Designing a nanobody against a bacterial DinB-like protein

The site on this bacterial DinB-like domain-containing protein poses a problem of mixed chemistry. Its aromatic side chains offer nonpolar surface to cover, but they lie among histidines and charged residues that are costly to take out of water without a polar partner. A binder must accommodate both kinds of group at once.

Target sequence: MFSVARDWNPKQKRLKNIILNEDKFNETIELIQDLHSMVHSHDVYGRNIPTLEDELWEGLDKKTFVTMPTKEDVTIAWNIWHITRIEDLTVNILIADEIQEFKRQNWPARLNIEVSDTGNAMSDDEIISLSEKINMEELREYRKAVGKRTREVILKLKPDDFKKKVQKTRLNRILDEGGVLDVEDSKWLLDFWGKKNIAGLILMPITRHQVVHLNDSLKLKKKCSRLI

Starting nanobody sequence: QVQLVESGGGMVQPGGSLRLSCAASGFTFRDYFMSWVRRAPGKGPEWVSVITPKSFDTSYADSVEGRFTISRDNAKNTLYLQMNSLKPEDTALYYCARTTSFESLDGVDYWGQGTQVTVSS

Modelled complex:
Amino acid sequence: MFSVARDWNPKQKRLKNIILNEDKFNETIELIQDLHSMVHSHDVYGRNIPTLEDELWEGLDKKTFVTMPTKEDVTIAWNIWHITRIEDLTVNILIADEIQEFKRQNWPARLNIEVSDTGNAMSDDEIISLSEKINMEELREYRKAVGKRTREVILKLKPDDFKKKVQKTRLNRILDEGGVLDVEDSKWLLDFWGKKNIAGLILMPITRHQVVHLNDSLKLKKKCSRLI
Amino acid sequence: QVQLVESGGGMVQPGGSLRLSCAASGFTFRDYFMSWVRRAPGKGPEWVSVITPKSFDTSYADSVEGRFTISRDNAKNTLYLQMNSLKPEDTALYYCARTTSFESLDGVDYWGQGTQVTVSS
């Protein structure tokens, strides 16, 4: 049974302690892959052990996926969209300086959406609209595609990459490509990312941020099962 | 007038838990980043945790990650800090803070009066 305190926190702490130590590079890559595998479908790393992501999708119906249980909640759809967009932008633009996955395979049309940003500035009505419109099965596929791209980028990292700062030109690409909106509730992400090195991007947006939103989504799944 | 009033501090043994609350008034609470900051005896302020207005994105200082959980209830204008597995080094005056910064003290513009947390045998 997965436990954040038992299975996640010790590994995250170890990773933080060693990620800038080039002598520990092989262990660092193994820890990154281990943590990243826990927050994606088992298919991403080719494993036959269910992950936290697999648990979320297990028995998840459309009604539960789109429901905002209270005014103080988001939706499972929004949580998955949010973490997947942040991973895509962080990894493929900021770390790899490559085309974001969102632009590779006609994902906007497949997902049935017109937005491209991370969702930070969405109102409750916009979150509900996103949740109802987005293609649930294609979102699961988009998330897997992003996870696989991230796995490939992790395998290409070199020992001295972790200390490299985020490039301002890559932050500008995120804004220009619609990854964030030019409003305060969205563009603070550019300041956040701009203060990081590659290690910081791995320690937060790629790992811990995702486990937080997946846990929130599991709580939403339970809340919605009780509303029926 | 902006007001931030902390409560829930107290004395606990190592390994114990506390839940801090911060009642906010005088501003549109749900529009602001909110933060917890602590000041240990003889030390300067240390950023502890932050939470975003809407998306509920959070971040934690290394020293508390995995043990503390920040949350907010925008309907009640209340910020929370659940503190588990408390250690003697967590002993400090804990402040609720309004901020524009996600992971630093640089954007803090209002502070509460603080609530004392003491962790000792």

Residues are numbered sequentially along each chain, not by an antibody scheme. All structures and effects described here are predictions from a structural model, plausible but untested by experiment. Each variant edits the binding loops (CDRs) of the best design so far, called the reference.

1. S55V changes a CDR2 serine that rests against target Trp78 and hydrogen-bonds to target Asn120. When the edit is modeled, the complex is stabilized, and this variant becomes the reference. Valine lacks the hydroxyl and keeps no steady contact with the target, so the contacts do not explain the gain.

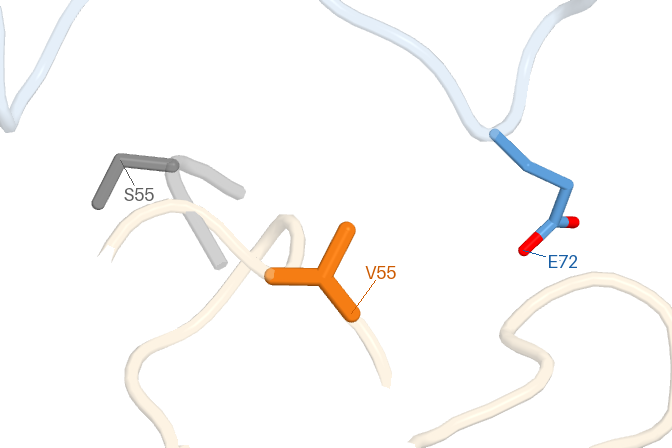
S55V near target Glu72, with the old binder laid onto the new pose; close-ups show old side chains gray, new ones orange and target residues blue. Here and below, any dashes link polar atoms that lie close in one sampled model; the text counts only contacts that most of the models share.

2. R30F/F33W/F56Y/T58S spans two loops. In CDR1, Arg30 forms a salt bridge with target Asp124 and Phe33 lies against target Trp188. In CDR2, Phe56 contacts target Val74 and Trp78, with a backbone hydrogen bond to His213, while Thr58 grazes target Met204. The likely result is a large loss of affinity, and the reference stands. No reliable pose emerges. Larger rings may crowd the interface, but no edit can be singled out.

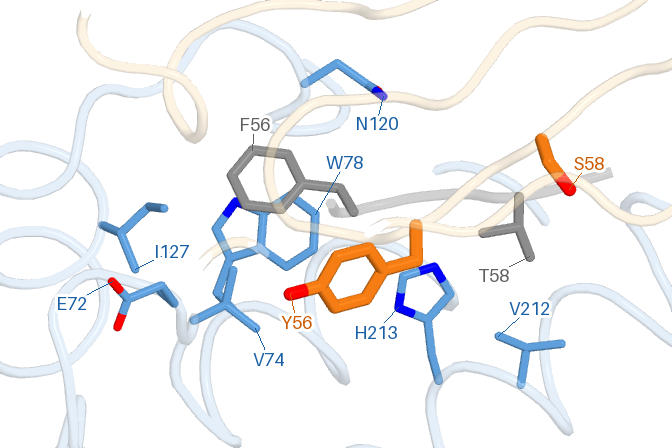
F56Y and T58S, with target Val74, Trp78, Val212 and His213.

3. Consider T58I, at the CDR2 threonine that only brushes target Met204. It is predicted to hurt binding and is dropped. Isoleucine makes the same marginal contact, and binder Val55 now meets target Trp78. Neither observation accounts for the loss.

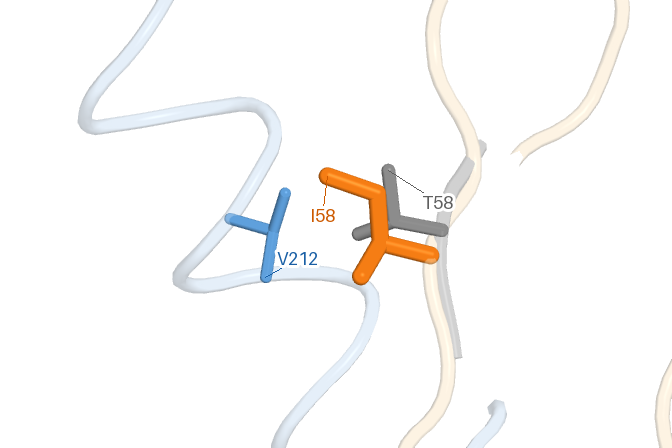
T58I beside target Val212.

4. F33W/D57Y/F102V/D106T alters Phe33, on target Trp188, and Asp57 of CDR2, which hydrogen-bonds to target His82, Asn120, His209 and His213. In CDR3, Phe102 covers target Trp188 and Phe192, and Asp106 pairs with target Lys195. The computed outcome is a greatly destabilized complex, so the reference stays. The binder cannot be placed with confidence. Tyrosine probably cannot replace a compact carboxylate among the histidines, although the other edits may also contribute.

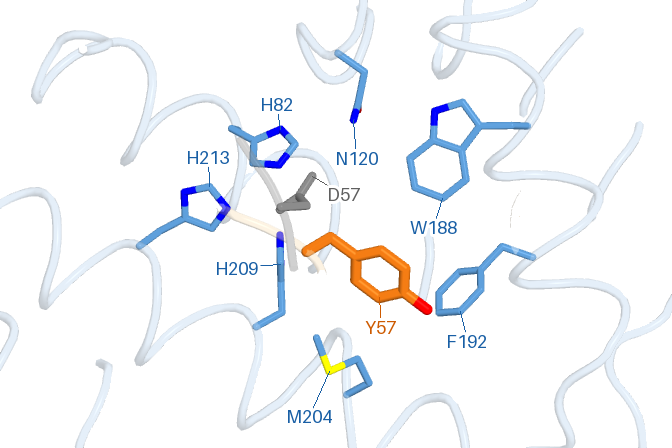
D57Y among target His82, Asn120, His209 and His213.

5. R30N/F33I/K54L/F56L replaces the arginine paired with target Asp124, the rings lying on target Trp188 and on Val74 and Trp78, and CDR2 Lys54, which has no steady partner. If the binder takes on these edits, its engagement will likely be severely impaired, and they are discarded. The model settles on no clear arrangement. Losing flat aromatic surfaces and a salt bridge together may be too costly.

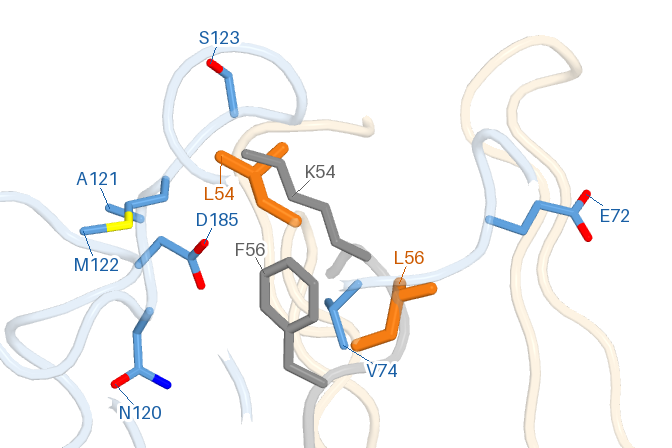
K54L and F56L, with target Val74, Asn120, Met122 and Asp185.

6. F33M exchanges only the CDR1 ring that lies against target Trp188. When it is modeled, the stability of the complex is essentially unaffected, and the reference keeps Phe33. Methionine meets the same tryptophan, suggesting that a flexible nonpolar chain can serve here as well as a ring.

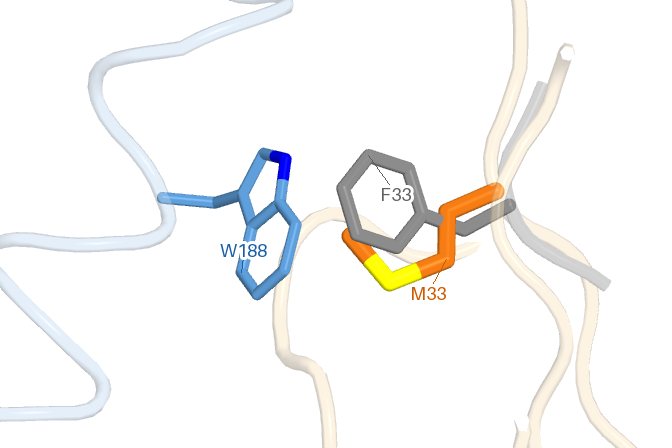
F33M beside target Trp188.

7. T52Y/K54N/E103Y changes CDR2 Thr52, which touches target Trp188, the unpartnered Lys54, and CDR3 Glu103, which lies along target Phe192 and pairs with target Lys196. The probable result is a steep fall in affinity, leaving the reference in place. Without a dependable pose the cause is uncertain, but added bulk at 52 and lost charge at 103 are both candidates.

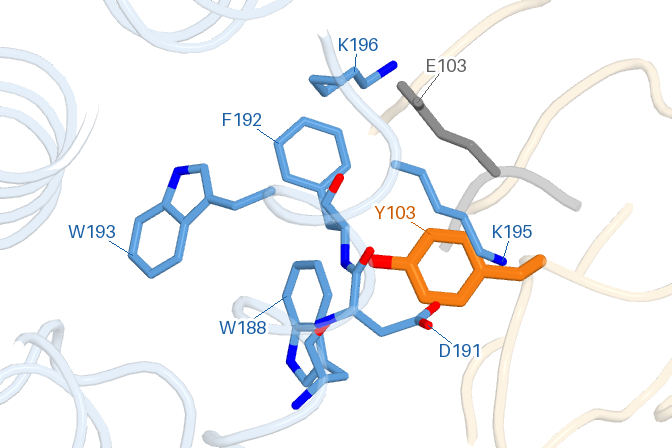
E103Y near target Phe192 and Lys196, with the variant laid onto the earlier design's pose.

8. Consider F33Y/P53T/F56Y/F102V. Binder Pro53, in CDR2, has no steady contact, while the phenylalanines cover target Trp188 (from 33), Val74 and Trp78 (from 56), and Trp188 and Phe192 (from 102). The combination is predicted to hurt binding badly and is set aside. No trustworthy geometry results. Burying new hydroxyls, shrinking the side chain at 102 or loosening the loop by removing proline could each be responsible.

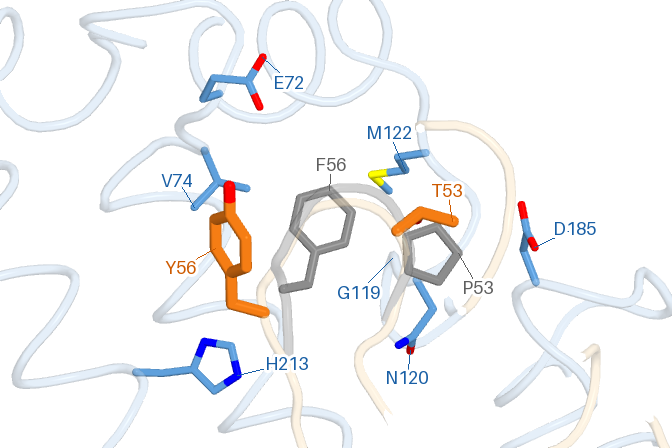
F56Y and P53T, with target Val74, Asn120, Asp185 and His213.

9. R30S/F33M/F56R/S104Y edits Arg30, paired with target Asp124; Phe33, on target Trp188; Phe56, on target Val74 and Trp78; and CDR3 Ser104, which scarcely reaches target Lys195. The computed outcome is a more stable complex, and all four edits enter the reference. The pose shifts. Ser30 has no steady partner, but Arg56 takes over the bridge to target Asp124, lies along Val74, Trp78 and Ile127, and hydrogen-bonds to the Met122 backbone. Met33 keeps target Trp188 covered. Tyr104 rests on target Phe192 and Lys195 and hydrogen-bonds to the Phe192 backbone. Binder Lys54, Asp62 and Ser101 gain polar links to target Asp185, Arg208 and Asp191, respectively. Arginine and tyrosine each join nonpolar surface to a polar tip, which plausibly suits this mixed site, though the credit belongs to the set.

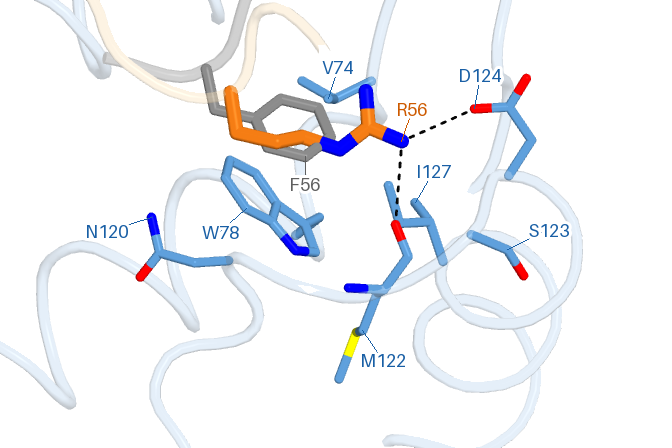
F56R with target Val74, Trp78, Met122, Asp124 and Ile127.

10. T52M/R56T/D57L/Y104Q replaces the threonine on target Trp188, the arginine bridging to target Asp124, the aspartate among the target histidines and the tyrosine on target Phe192. If the binder takes on these edits, its engagement will likely be impaired, so the reference holds. In a shifted pose, Met52 still meets target Trp188, Thr56 only skims target Val212, and Gln104 retains contact with target Lys195. Leu57 lies against target Met204, His209 and Val212. Binder Lys54 switches from target Asp185 to Asp124. The new contacts apparently do not repay the lost hydrogen bonds.

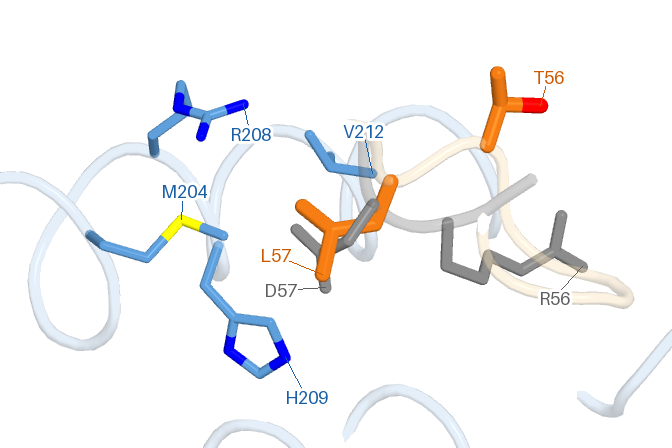
D57L and R56T near target Met204, Arg208, His209 and Val212, with the old binder laid onto the new pose.

11. M33F/D57E/Y104S restores the starting residues at 33, on target Trp188, and at 104, on target Phe192 and Lys195, and lengthens the acid facing the target histidines. When it is modeled, the complex is destabilized, and the edits are dropped. Glu57 keeps the aspartate's hydrogen-bond partners and Phe33 still meets the tryptophan. Ser104, however, has no steady contact, and binder Ser101 and Asp106 lose their links to target Asp191 and Lys195. A weaker CDR3 grip is a reasonable inference, although a cost from the longer acid cannot be excluded.

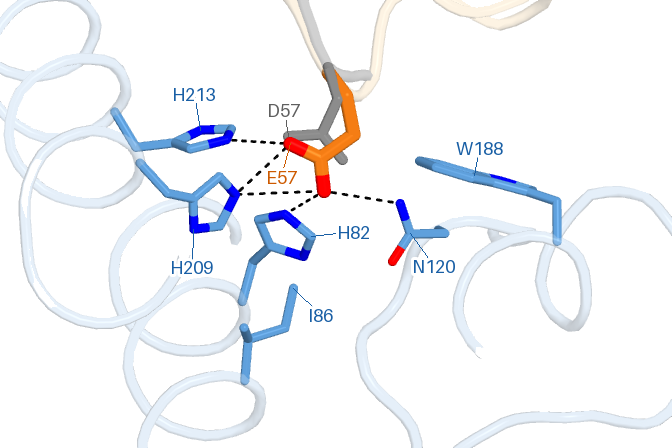
D57E with target His82, Asn120, Trp188, His209 and His213.

12. R56H changes only the arginine that spans target Val74, Trp78 and Ile127 and bonds to Met122 and Asp124. The likely result is a loss of affinity, and the reference keeps Arg56. Histidine retains target Val74 and Trp78 and makes a backbone hydrogen bond to target His213, but loses the other partners, presumably because it is shorter and mostly uncharged. Hydrogen bonds from binder Ser101 and Tyr104 also disappear.

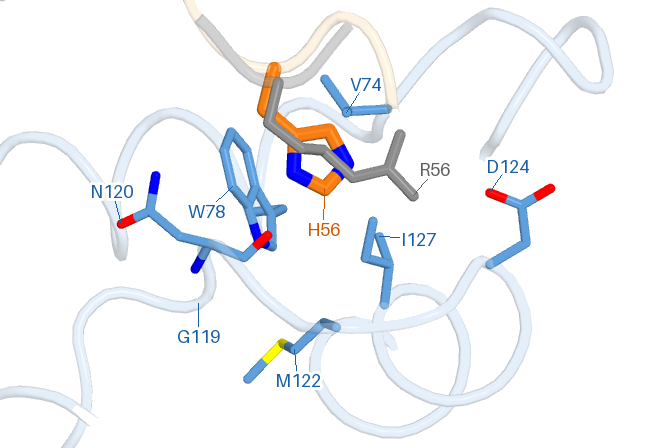
R56H with target Val74, Trp78, Met122, Asp124 and Ile127.

13. Consider K54R/R56V/F102D/E103W. Binder Lys54, Arg56 and Glu103 form salt bridges with target Asp185, Asp124 and Lys196, respectively, and Phe102 covers target Trp188 and Phe192. The edits are predicted to hurt binding greatly, and none is kept. The model finds no convincing placement. A carboxylate facing aromatic surface is a likely liability, as is the removal of charge at 56 and 103.

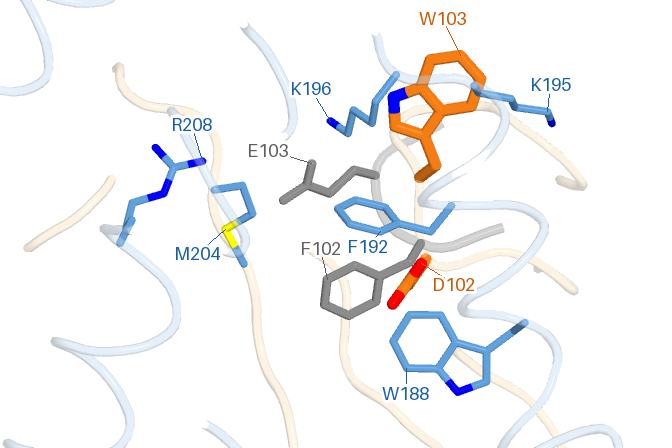
E103W and F102D near target Trp188, Phe192 and Lys196, with the variant laid onto the earlier design's pose.

14. D106L replaces the CDR3 aspartate paired with target Lys195 by a nonpolar residue of similar shape. The computed outcome is a sharply destabilized complex, and the reference is retained. Leucine finds no steady partner. Binder Tyr104 also loses its hold on target Phe192, and Lys54 its bridge to target Asp185. Because the edit stands alone, it suggests that Asp106 both supplies a charge pair and helps position the surrounding loop.

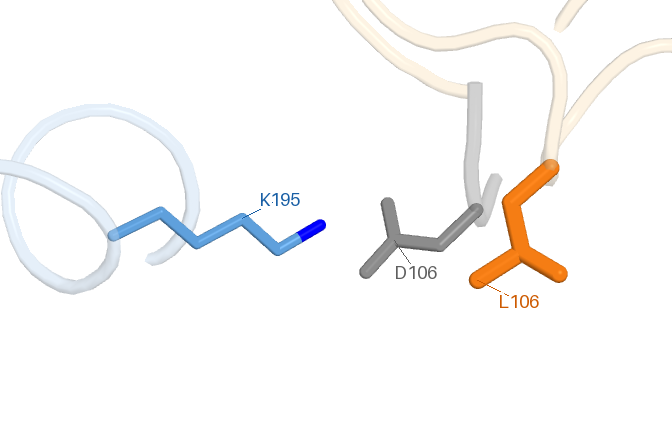
D106L beside target Lys195.

15. V55S/R56H/T100S changes Val55, which has no steady contact; Arg56, which reaches across target Trp78 to Asp124; and CDR3 Thr100, which grazes target Trp188. If the binder takes on these edits, its engagement will likely be enhanced, and this variant becomes the reference. His56 rests on target Trp78 and hydrogen-bonds to the backbone of target Asn120. Ser55 has no lasting contact, and Ser100 remains marginal. Binder Lys54 and Asp62 gain contact with target Met122 and Lys16, respectively. Since R56H alone is unfavorable, its effect appears to depend on context. The smaller serines may let the loops settle differently, but their contributions are not separated.

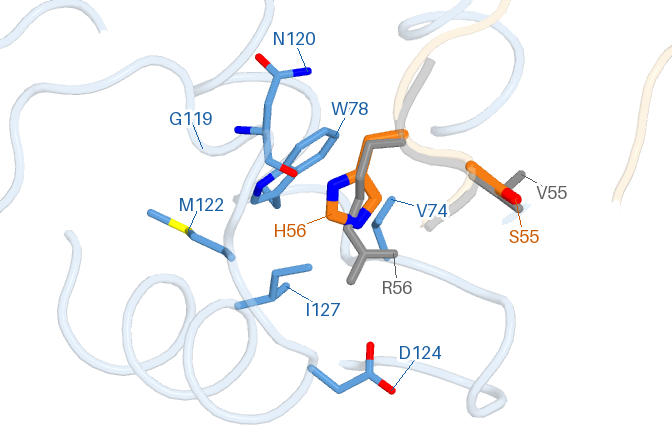
R56H and V55S, with target Trp78, Asn120, Met122 and Asp124.

Variant 15 is the best design overall, with a confidently modeled interface and far better predicted binding than the start. It carries R30S/F33M/F56H/T100S/S104Y, position 55 having returned to serine.

Final sequence: QVQLVESGGGMVQPGGSLRLSCAASGFTFSDYMMSWVRRAPGKGPEWVSVITPKSHDTSYADSVEGRFTISRDNAKNTLYLQMNSLKPEDTALYYCARTSSFEYLDGVDYWGQGTQVTVSS

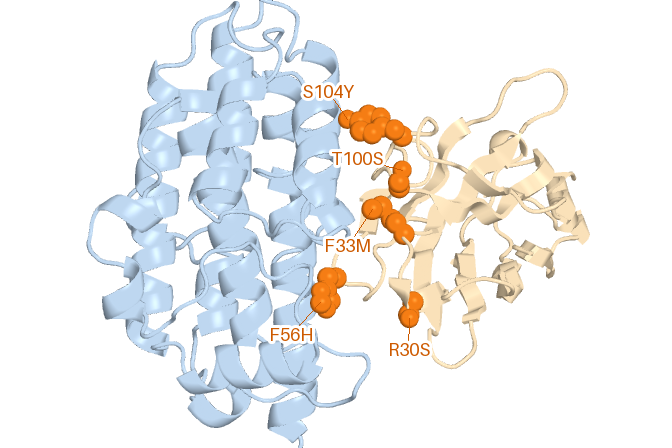
The final complex, with the target pale blue, the binder pale orange and side chains that differ from the start as orange spheres.

The predictions favor a binder that covers the target's aromatic surface and pairs the polar groups around it. Target Trp188 and Phe192 are covered by binder Phe102 and Tyr104, with Thr52 and either methionine or phenylalanine at 33 alongside. The target's histidine cluster and Asn120 are best served, among the residues tried, by Asp57. Binder position 56 favors a side chain that lies on target Trp78 and also offers a hydrogen bond: arginine, or histidine when accompanied by Ser55 and Ser100.

Complementary charges complete the interface. Binder Asp106 pairs with target Lys195, Glu103 with target Lys196, Lys54 with target Asp185, and framework Asp62 with target Lys16 and Arg208. The clearest edits to avoid, because each is tested alone, are leucine at 106 and isoleucine at 58. The predictions also disfavor replacing Asp57, Phe102 or Glu103 and enlarging the ring at 33, although that evidence comes only from combined edits.